# Sequence edits in a minibinder against a DinB-like protein

The target is a DinB-like domain-containing protein from a Dehalococcoidia bacterium, and the sequence used may be one domain of it. The binding site is a largely helical surface with adjoining loops, where nonpolar side chains lie beside charged ones.

Target sequence: MPDLATAIAENDASLSELRALVGRLSDADLTHTLGGGWTVASALGHVAFWDMRAAVMADRWKLAGAPSGLNIDDEGVNEALDPLLLTASGRGLATMALAAALAANTAIARLQPELAALGFSEGSVFNTGRHAHRREHIEQIEQALRG

Starting binder, 80 residues: MSEEILELAREMFEPLRKMARALFKDEKDPGQEKAIYEAIREAVKRIFEYFKEYEDSDELDDLYEEELDEIDEMYDEIEK

The binder meets the site with two helices. Helix 1 runs from the target's Leu70 past Phe49, Met52 and Arg53 to Met96, while helix 2 follows the target from Ala88 back to Ile72.

All structures and outcomes are computed, with the effect of each edit inferred from how a structure prediction model scores the interface. Each round edits the reference, meaning the best design so far, and is compared with it. Edited residues always belong to the binder.

## Round 1: Phe51 to Met

Changing Phe51 to Met in helix 2 decreases predicted affinity. The phenylalanine ring rests against Ile72 in a target loop, whereas methionine only grazes it. Elsewhere, binder Met19 loses contact with target Leu85. A rigid ring probably covers Ile72 better than a flexible chain does. The starting design remains the reference.

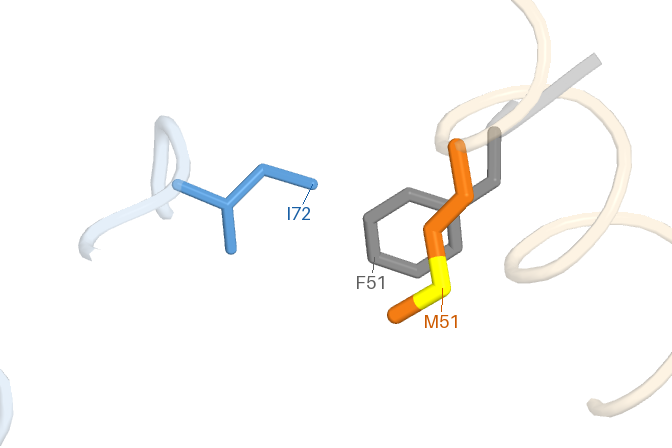
Phe51 to Met beside target Ile72, with the old side chain gray, the new one orange and target residues blue. Throughout, dashed lines are the polar contacts of just the one model drawn; some don't hold up in repeat predictions, and the text doesn't count them.

## Round 2: Tyr50 to Trp

With Tyr50 changed to Trp, also in helix 2, the design ranks about the same. Tyrosine lies against target Ile72, Gly76 and Val77 and hydrogen-bonds to the backbone of Asp73. Tryptophan instead just rests against Asp73, while binder Glu11 gains contact with target Arg60. The tyrosine's hydrogen bond therefore appears dispensable. The edit is not kept.

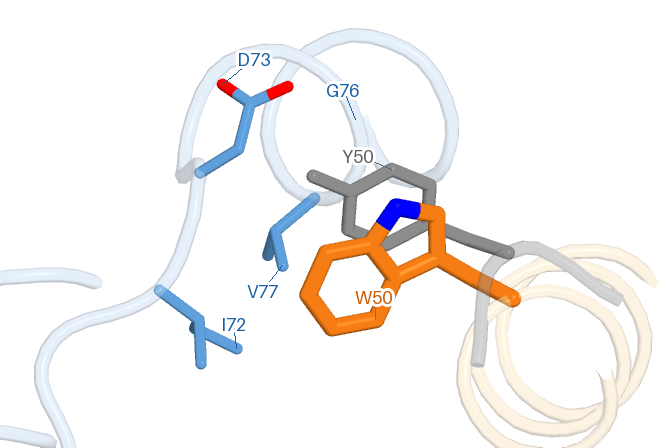
Binder Tyr50 to Trp, with target Ile72, Asp73, Gly76 and Val77.

## Round 3: Met19 to Asn and Ala43 to Ser

Together, Met19 to Asn in helix 1 and Ala43 to Ser in helix 2 are predicted to improve binding. Methionine sits among target Ala48, Phe49, Met52, Leu85 and Met96. The shorter asparagine retains Met52 and Met96 and hydrogen-bonds to the Ala48 backbone. Ala43 scarcely reaches target Ala80, but serine forms hydrogen bonds with the backbone of Ala80 and Leu84.

Binder Pro15, Lys18 and Leu23 also gain contacts, with target Val56, Met52 and Gly92 respectively, while binder Ala39 loses target Leu84. Small polar side chains can suit a nonpolar surface when they find backbone partners, which may explain the gain, although neither edit can be credited alone. Both enter the reference.

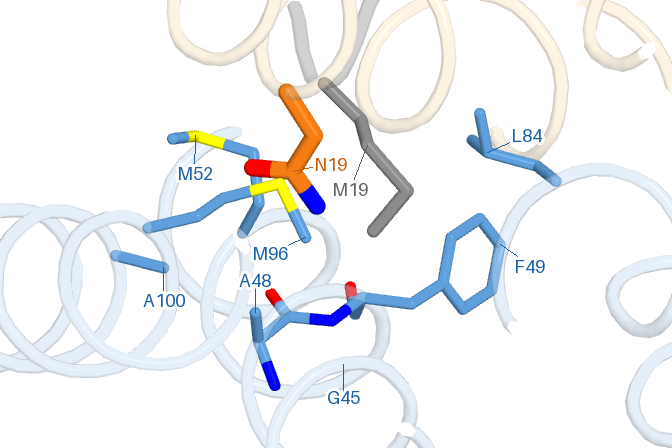
Met19 to Asn, with target residues including Ala48, Phe49, Met52 and Met96.

## Round 4: Pro15 to Ser, Lys18 to Tyr, Asp26 to Ser and Glu27 to Ser

The variant combining Pro15 to Ser, Lys18 to Tyr, Asp26 to Ser and Glu27 to Ser ranks lower. In helix 1, Ser15 keeps the proline's contacts with target Phe49, Met52 and Arg53 but loses Val56. Tyr18 touches Met52 and Val56, as lysine does. Position 26 trades a glancing contact with target Thr95 for one with Gly92, and loop position 27 loses its faint contact with Ser89.

Despite new contacts elsewhere, binder Asn19 loses its hydrogen bond to target Ala48. That loss, or a hydroxyl beside target Phe49, could contribute, but the edits are not separated. None is retained.

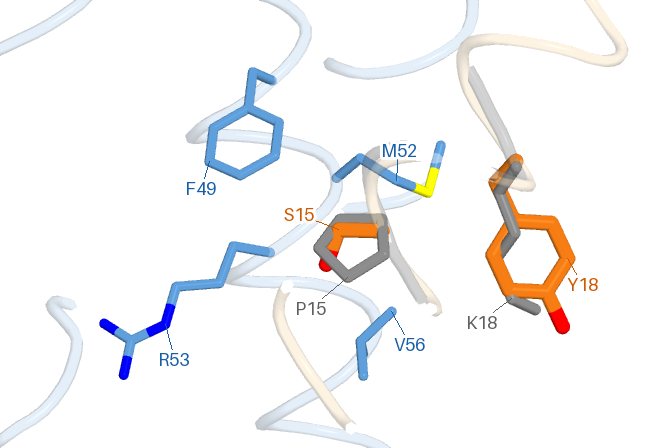
Pro15 to Ser and Lys18 to Tyr, with target Phe49, Met52, Arg53 and Val56.

## Round 5: Arg46 to Lys

Arg46 to Lys in helix 2 leaves predicted affinity essentially unchanged. Both side chains lie along target Ala80 and Pro83, although binder Ala39 loses contact with Pro83 in the variant. The hydrocarbon stretch common to arginine and lysine probably supplies what this surface needs. Arg46 stays.

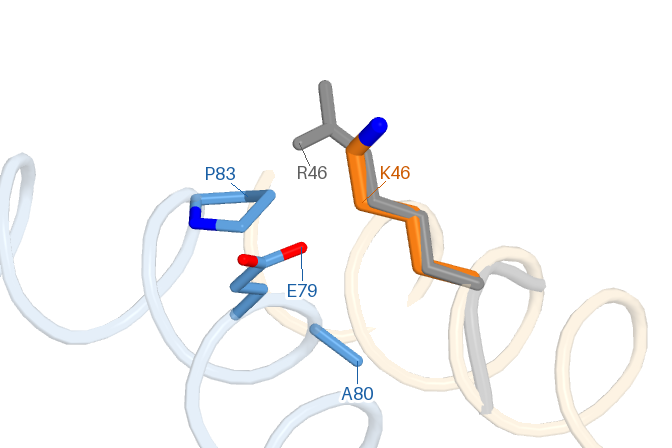
Arg46 to Lys near target Glu79, Ala80 and Pro83.

## Round 6: Leu16 to Tyr

Replacing Leu16 with Tyr in helix 1 is predicted to impair binding severely. Leucine only brushes target Phe49, Leu81 and Leu84, and tyrosine presses more fully against the two leucines. However, the salt bridge from binder Glu11 to target Arg53 disappears, as does the hydrogen bond from binder Asn19 to target Ala48. The larger ring may shift helix 1 out of position, so that closer local contact comes at a cost elsewhere. The reference is unchanged.

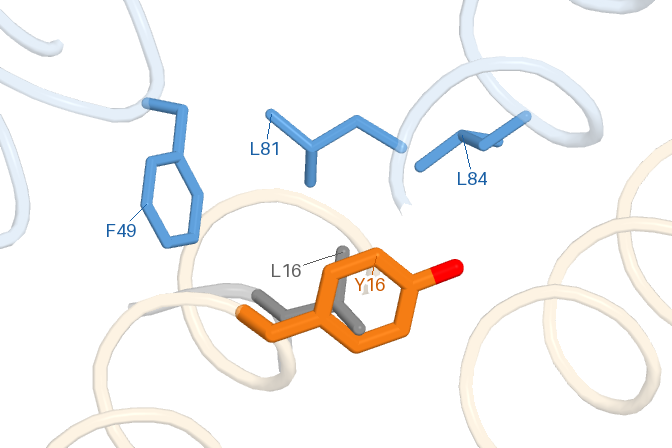
Leu16 to Tyr among target Phe49, Leu81 and Leu84.

## Round 7: Glu4 to Asp and Gln32 to Val

Predicted affinity decreases sharply with Glu4 to Asp and Gln32 to Val. Near the start of helix 1, Asp4 still touches target Leu70. In helix 2, Gln32 hydrogen-bonds to the backbone of target Thr87, whereas valine has no polar side-chain group and makes no lasting contact. The lost bond is a plausible cause, but both new residues also favor helices less than those they replace. Both edits are dropped.

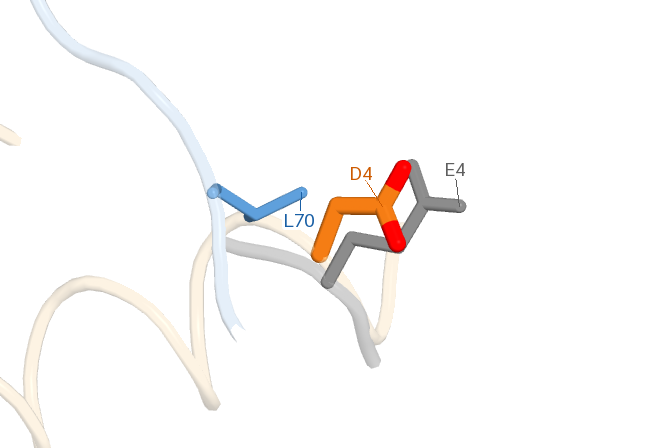
Glu4 to Asp next to target Leu70.

## Round 8: Leu16 to Ala

Leu16 to Ala is far inferior by the score. The model cannot place this variant on the target with confidence, so there are no new contacts to interpret. Leucine's light contacts with target Phe49, Leu81 and Leu84 do not explain so large an effect. Since both a larger and a smaller residue fare badly, leucine probably fills a closely fitted space that supports the binder's helices at the interface. It is retained.

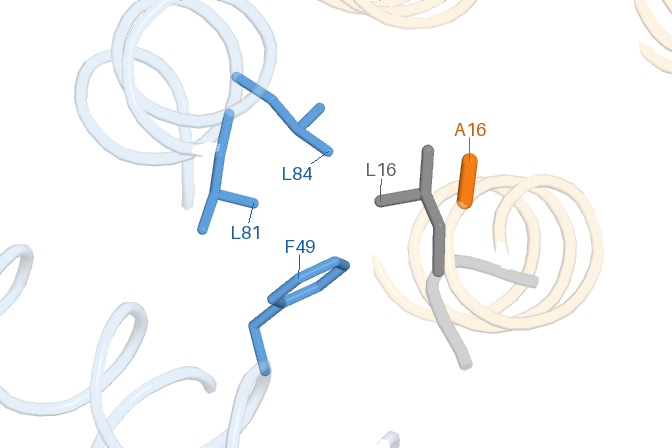
Leu16 to Ala, with target Phe49, Leu81 and Leu84.

## Round 9: Glu7 to Ile, Asn19 to Glu, Asp26 to Leu and Ile47 to Leu

Glu7 to Ile, Asn19 to Glu, Asp26 to Leu and Ile47 to Leu together make no appreciable difference to the ranking. In helix 1, Ile7 gives up a salt bridge to target Arg60 and only skims Leu70. Glu19 contacts target Phe49 and Met96 but lacks the hydrogen bond to Ala48. Meanwhile, Leu26 settles against target Gly92 and Thr95, and Leu47 in helix 2 against Val77 and Ala80, where the earlier residues make only slight contact.

Binder Glu11 also switches its salt bridge from target Arg53 to Arg60. Added nonpolar contact may offset the lost polar interactions, and the Ala48 bond is evidently not essential in this combination. The reference stands.

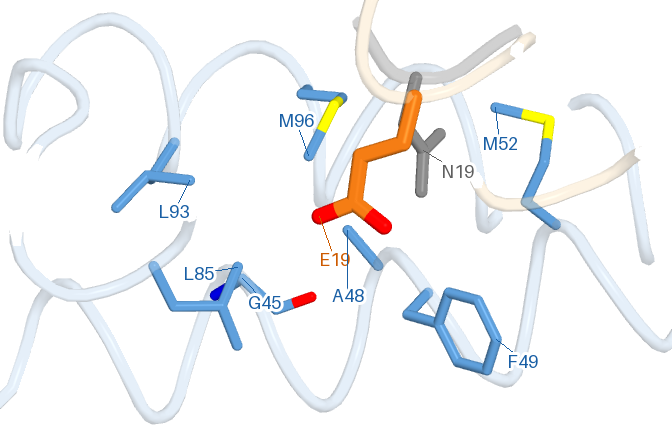
Asn19 to Glu, with target residues including Ala48, Phe49, Met52 and Met96.

## Round 10: Ala22 to Ile

Predicted affinity increases when Ala22 in helix 1 becomes Ile. Alanine has no persistent contact with the target, while isoleucine reaches target Met96 and Ala99. The branched side chain probably buries nonpolar surface that alanine leaves uncovered. Because it is the only edit, the gain can be assigned to it, and Ile22 joins the reference.

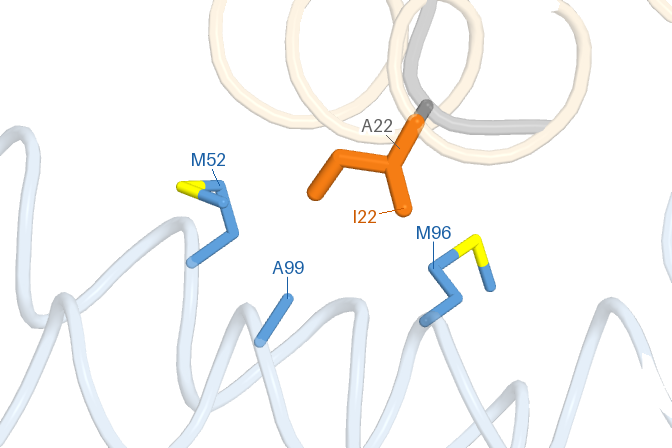
Ala22 to Ile facing target Met52, Met96 and Ala99.

## Round 11: Glu11 to Asp

Shortening Glu11 to Asp in helix 1 has little effect on predicted binding. Both residues touch target Met57, but the salt bridge moves from target Arg53 to Arg60. With an arginine available to either acid, the two pairings seem about equivalent. The edit is not adopted in this round.

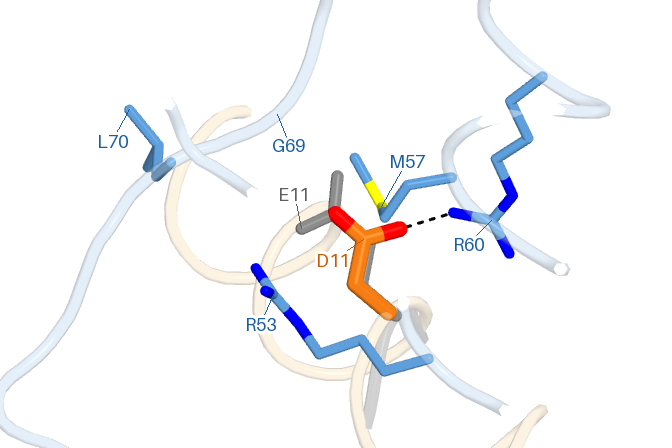
Glu11 to Asp, with target residues including Arg53, Met57 and Arg60.

## Round 12: Lys18 to Arg, Glu42 to Pro, Ser43 to Lys and Phe51 to Tyr

A design carrying Lys18 to Arg, Glu42 to Pro, Ser43 to Lys and Phe51 to Tyr ranks much lower. Arg18 keeps target Met52 and Val56 and adds a salt bridge to Asp59. In helix 2, Pro42 loses the glutamate's contact with target Pro83. Lys43 lies against target Pro83 and Leu84 and hydrogen-bonds to the Ala80 backbone, but no longer to that of Leu84. Tyr51 makes only marginal contact with target Ile72.

Binder Leu23 also loses target Leu84 and Ala88, and binder Met12 loses target Arg53. A mid-helix proline and a long side chain in place of serine could each disturb helix 2, though no single cause is isolated. All four edits are discarded.

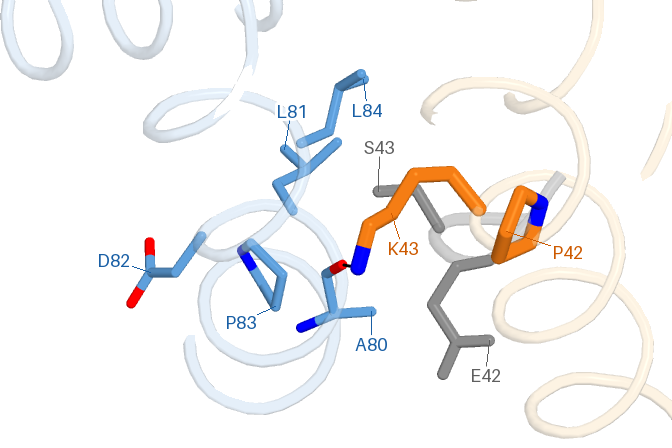
Ser43 to Lys and Glu42 to Pro along target residues Ala80 to Leu84.

## Round 13: Glu7 to Arg, Met12 to Leu, Pro15 to Asn and Lys18 to Met

Four helix 1 edits, Glu7 to Arg, Met12 to Leu, Pro15 to Asn and Lys18 to Met, are predicted to impair binding greatly. Arg7 loses the salt bridge to target Arg60 and brings a like charge near it. Leu12 retains target Phe49, Arg53 and Ile72 but not Trp50 or Val77, which methionine reaches. Asn15 hydrogen-bonds to the target's Phe49 backbone yet loses Val56, while Met18 preserves the lysine's contacts.

Contacts also disappear at unedited binder residues: Glu14 with target Val56, Asn19 with Ala48 and Ile22 with Ala99. Helix 1 appears to sit less well along its length, and the new hydrogen bond does not compensate. Nothing is carried forward.

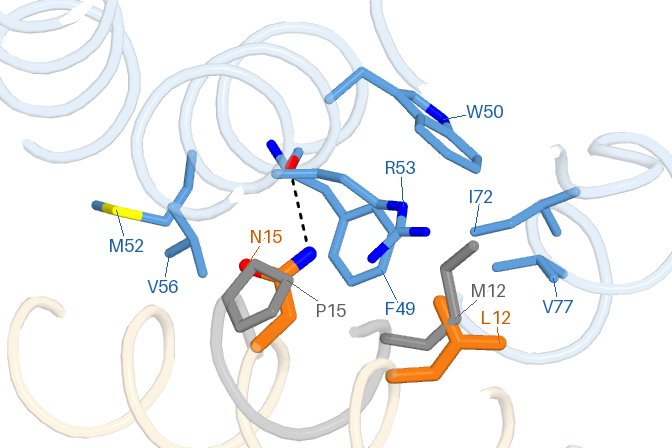
Met12 to Leu and Pro15 to Asn, with target residues including Phe49, Trp50, Arg53, Val56 and Val77.

## Round 14: Pro15 to Gly and Arg46 to Ile

Pro15 to Gly with Arg46 to Ile causes a large decrease in predicted affinity. No reliable bound arrangement emerges, so any explanation is tentative. Glycine has no side chain to cover target Phe49, Met52, Arg53 and Val56, and it makes a helix more flexible. Isoleucine may fit less well against target Ala80 and Pro83 than a long, unbranched chain. The reference keeps both original residues.

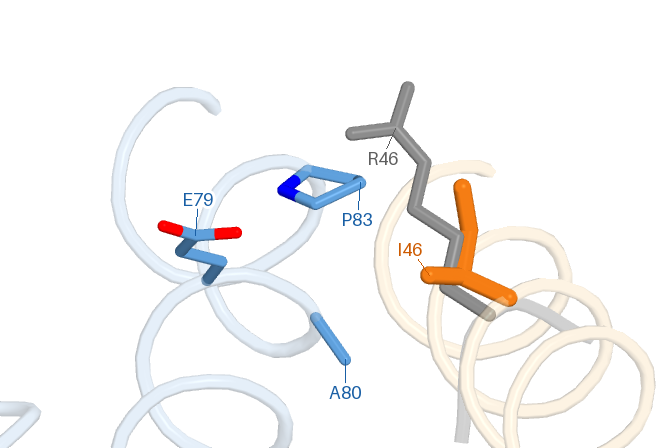
Arg46 to Ile near target Glu79, Ala80 and Pro83, with the variant overlaid on the reference's pose.

## Round 15: Tyr50 to Ile

The ranking holds steady when Tyr50 becomes Ile. Isoleucine cannot make the hydrogen bond to the target's Asp73 backbone, but it keeps Gly76 and Val77 and also contacts Ile72. Together with the tryptophan result, this suggests that the position accepts various bulky, largely nonpolar side chains. Tyr50 remains.

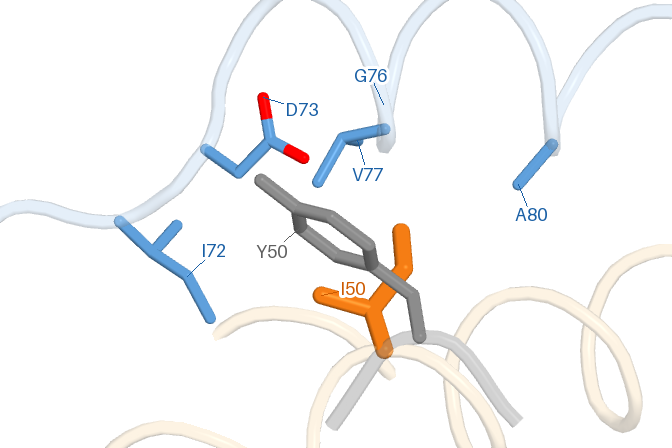
Binder Tyr50 to Ile, with target Ile72, Asp73, Gly76, Val77 and Ala80.

## Round 16: Glu4 to Lys, Glu11 to Asp, Pro15 to Ala and Lys18 to Arg

The combination of Glu4 to Lys, Glu11 to Asp, Pro15 to Ala and Lys18 to Arg is superior by the score. Lys4 maintains the contact with target Leu70. Asp11 touches target Val56 and Met57 and pairs with Arg60 in place of Arg53. Ala15 loses target Val56 but keeps Phe49, Met52 and Arg53. Arg18 adds a salt bridge to target Asp59 while still lying against Met52 and Val56. Binder Ile5 takes over from Leu8 at target Leu70, and binder Leu16 meets target Phe49 more fully.

Asp11 is neutral alone, and Arg18 also occurs in the much lower-ranked design of round 12. The added salt bridge may help here, as may alanine, which is small and nonpolar and suits a helix better than proline does. Their contributions cannot be separated, and all four edits are kept.

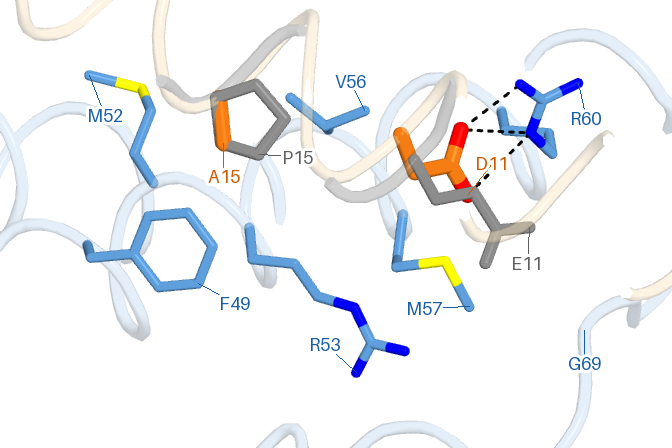
Pro15 to Ala and Glu11 to Asp, with target residues including Phe49, Met52, Arg53, Val56 and Arg60.

## The resulting design

The round 16 design is the best overall. It ranks far higher than the start, and its interface is predicted with confidence. It carries Asn19 and Ser43 from round 3, Ile22 from round 10, and Lys4, Asp11, Ala15 and Arg18 from round 16.

Final binder sequence: MSEKILELARDMFEALRRNARILFKDEKDPGQEKAIYEAIRESVKRIFEYFKEYEDSDELDDLYEEELDEIDEMYDEIEK

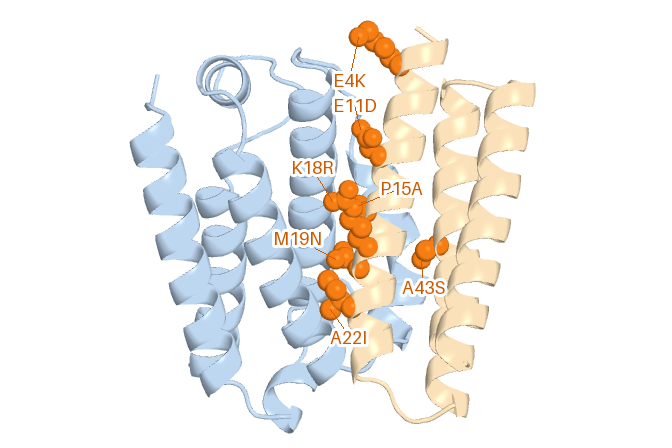
The final complex, with the target pale blue, the binder pale orange and side chains that differ from the start as orange spheres.

## What the predictions favor at this site

The predictions favor nonpolar coverage along helix 1. Binder Met12 and Ala15 cover the area around target Phe49, while Ile22 and Leu23 cover that around Met96. The clearest single gain comes from isoleucine at position 22, and the clearest requirement is leucine at 16, despite its light contact with the target. On helix 2, phenylalanine at 51 is preferred to methionine against target Ile72. Position 50 accepts tyrosine, tryptophan or isoleucine, and position 46 accepts arginine or lysine.

The favored polar residues have specific partners, though the support comes mostly from combined edits. Binder Asn19, Gln32 and Ser43 hydrogen-bond to the target backbone at Ala48, Thr87, and Ala80 and Leu84, respectively. Acids at binder positions 7 and 11 pair with target Arg60, and binder Arg18 pairs with target Asp59.

The predictions argue against enlarging or shrinking binder Leu16. With less certainty, since they occur only alongside other edits, they also disfavor glycine or polar residues at 15, arginine at 7, valine at 32, proline at 42 and lysine at 43. Added contacts are favored when they leave the rest of the interface in place.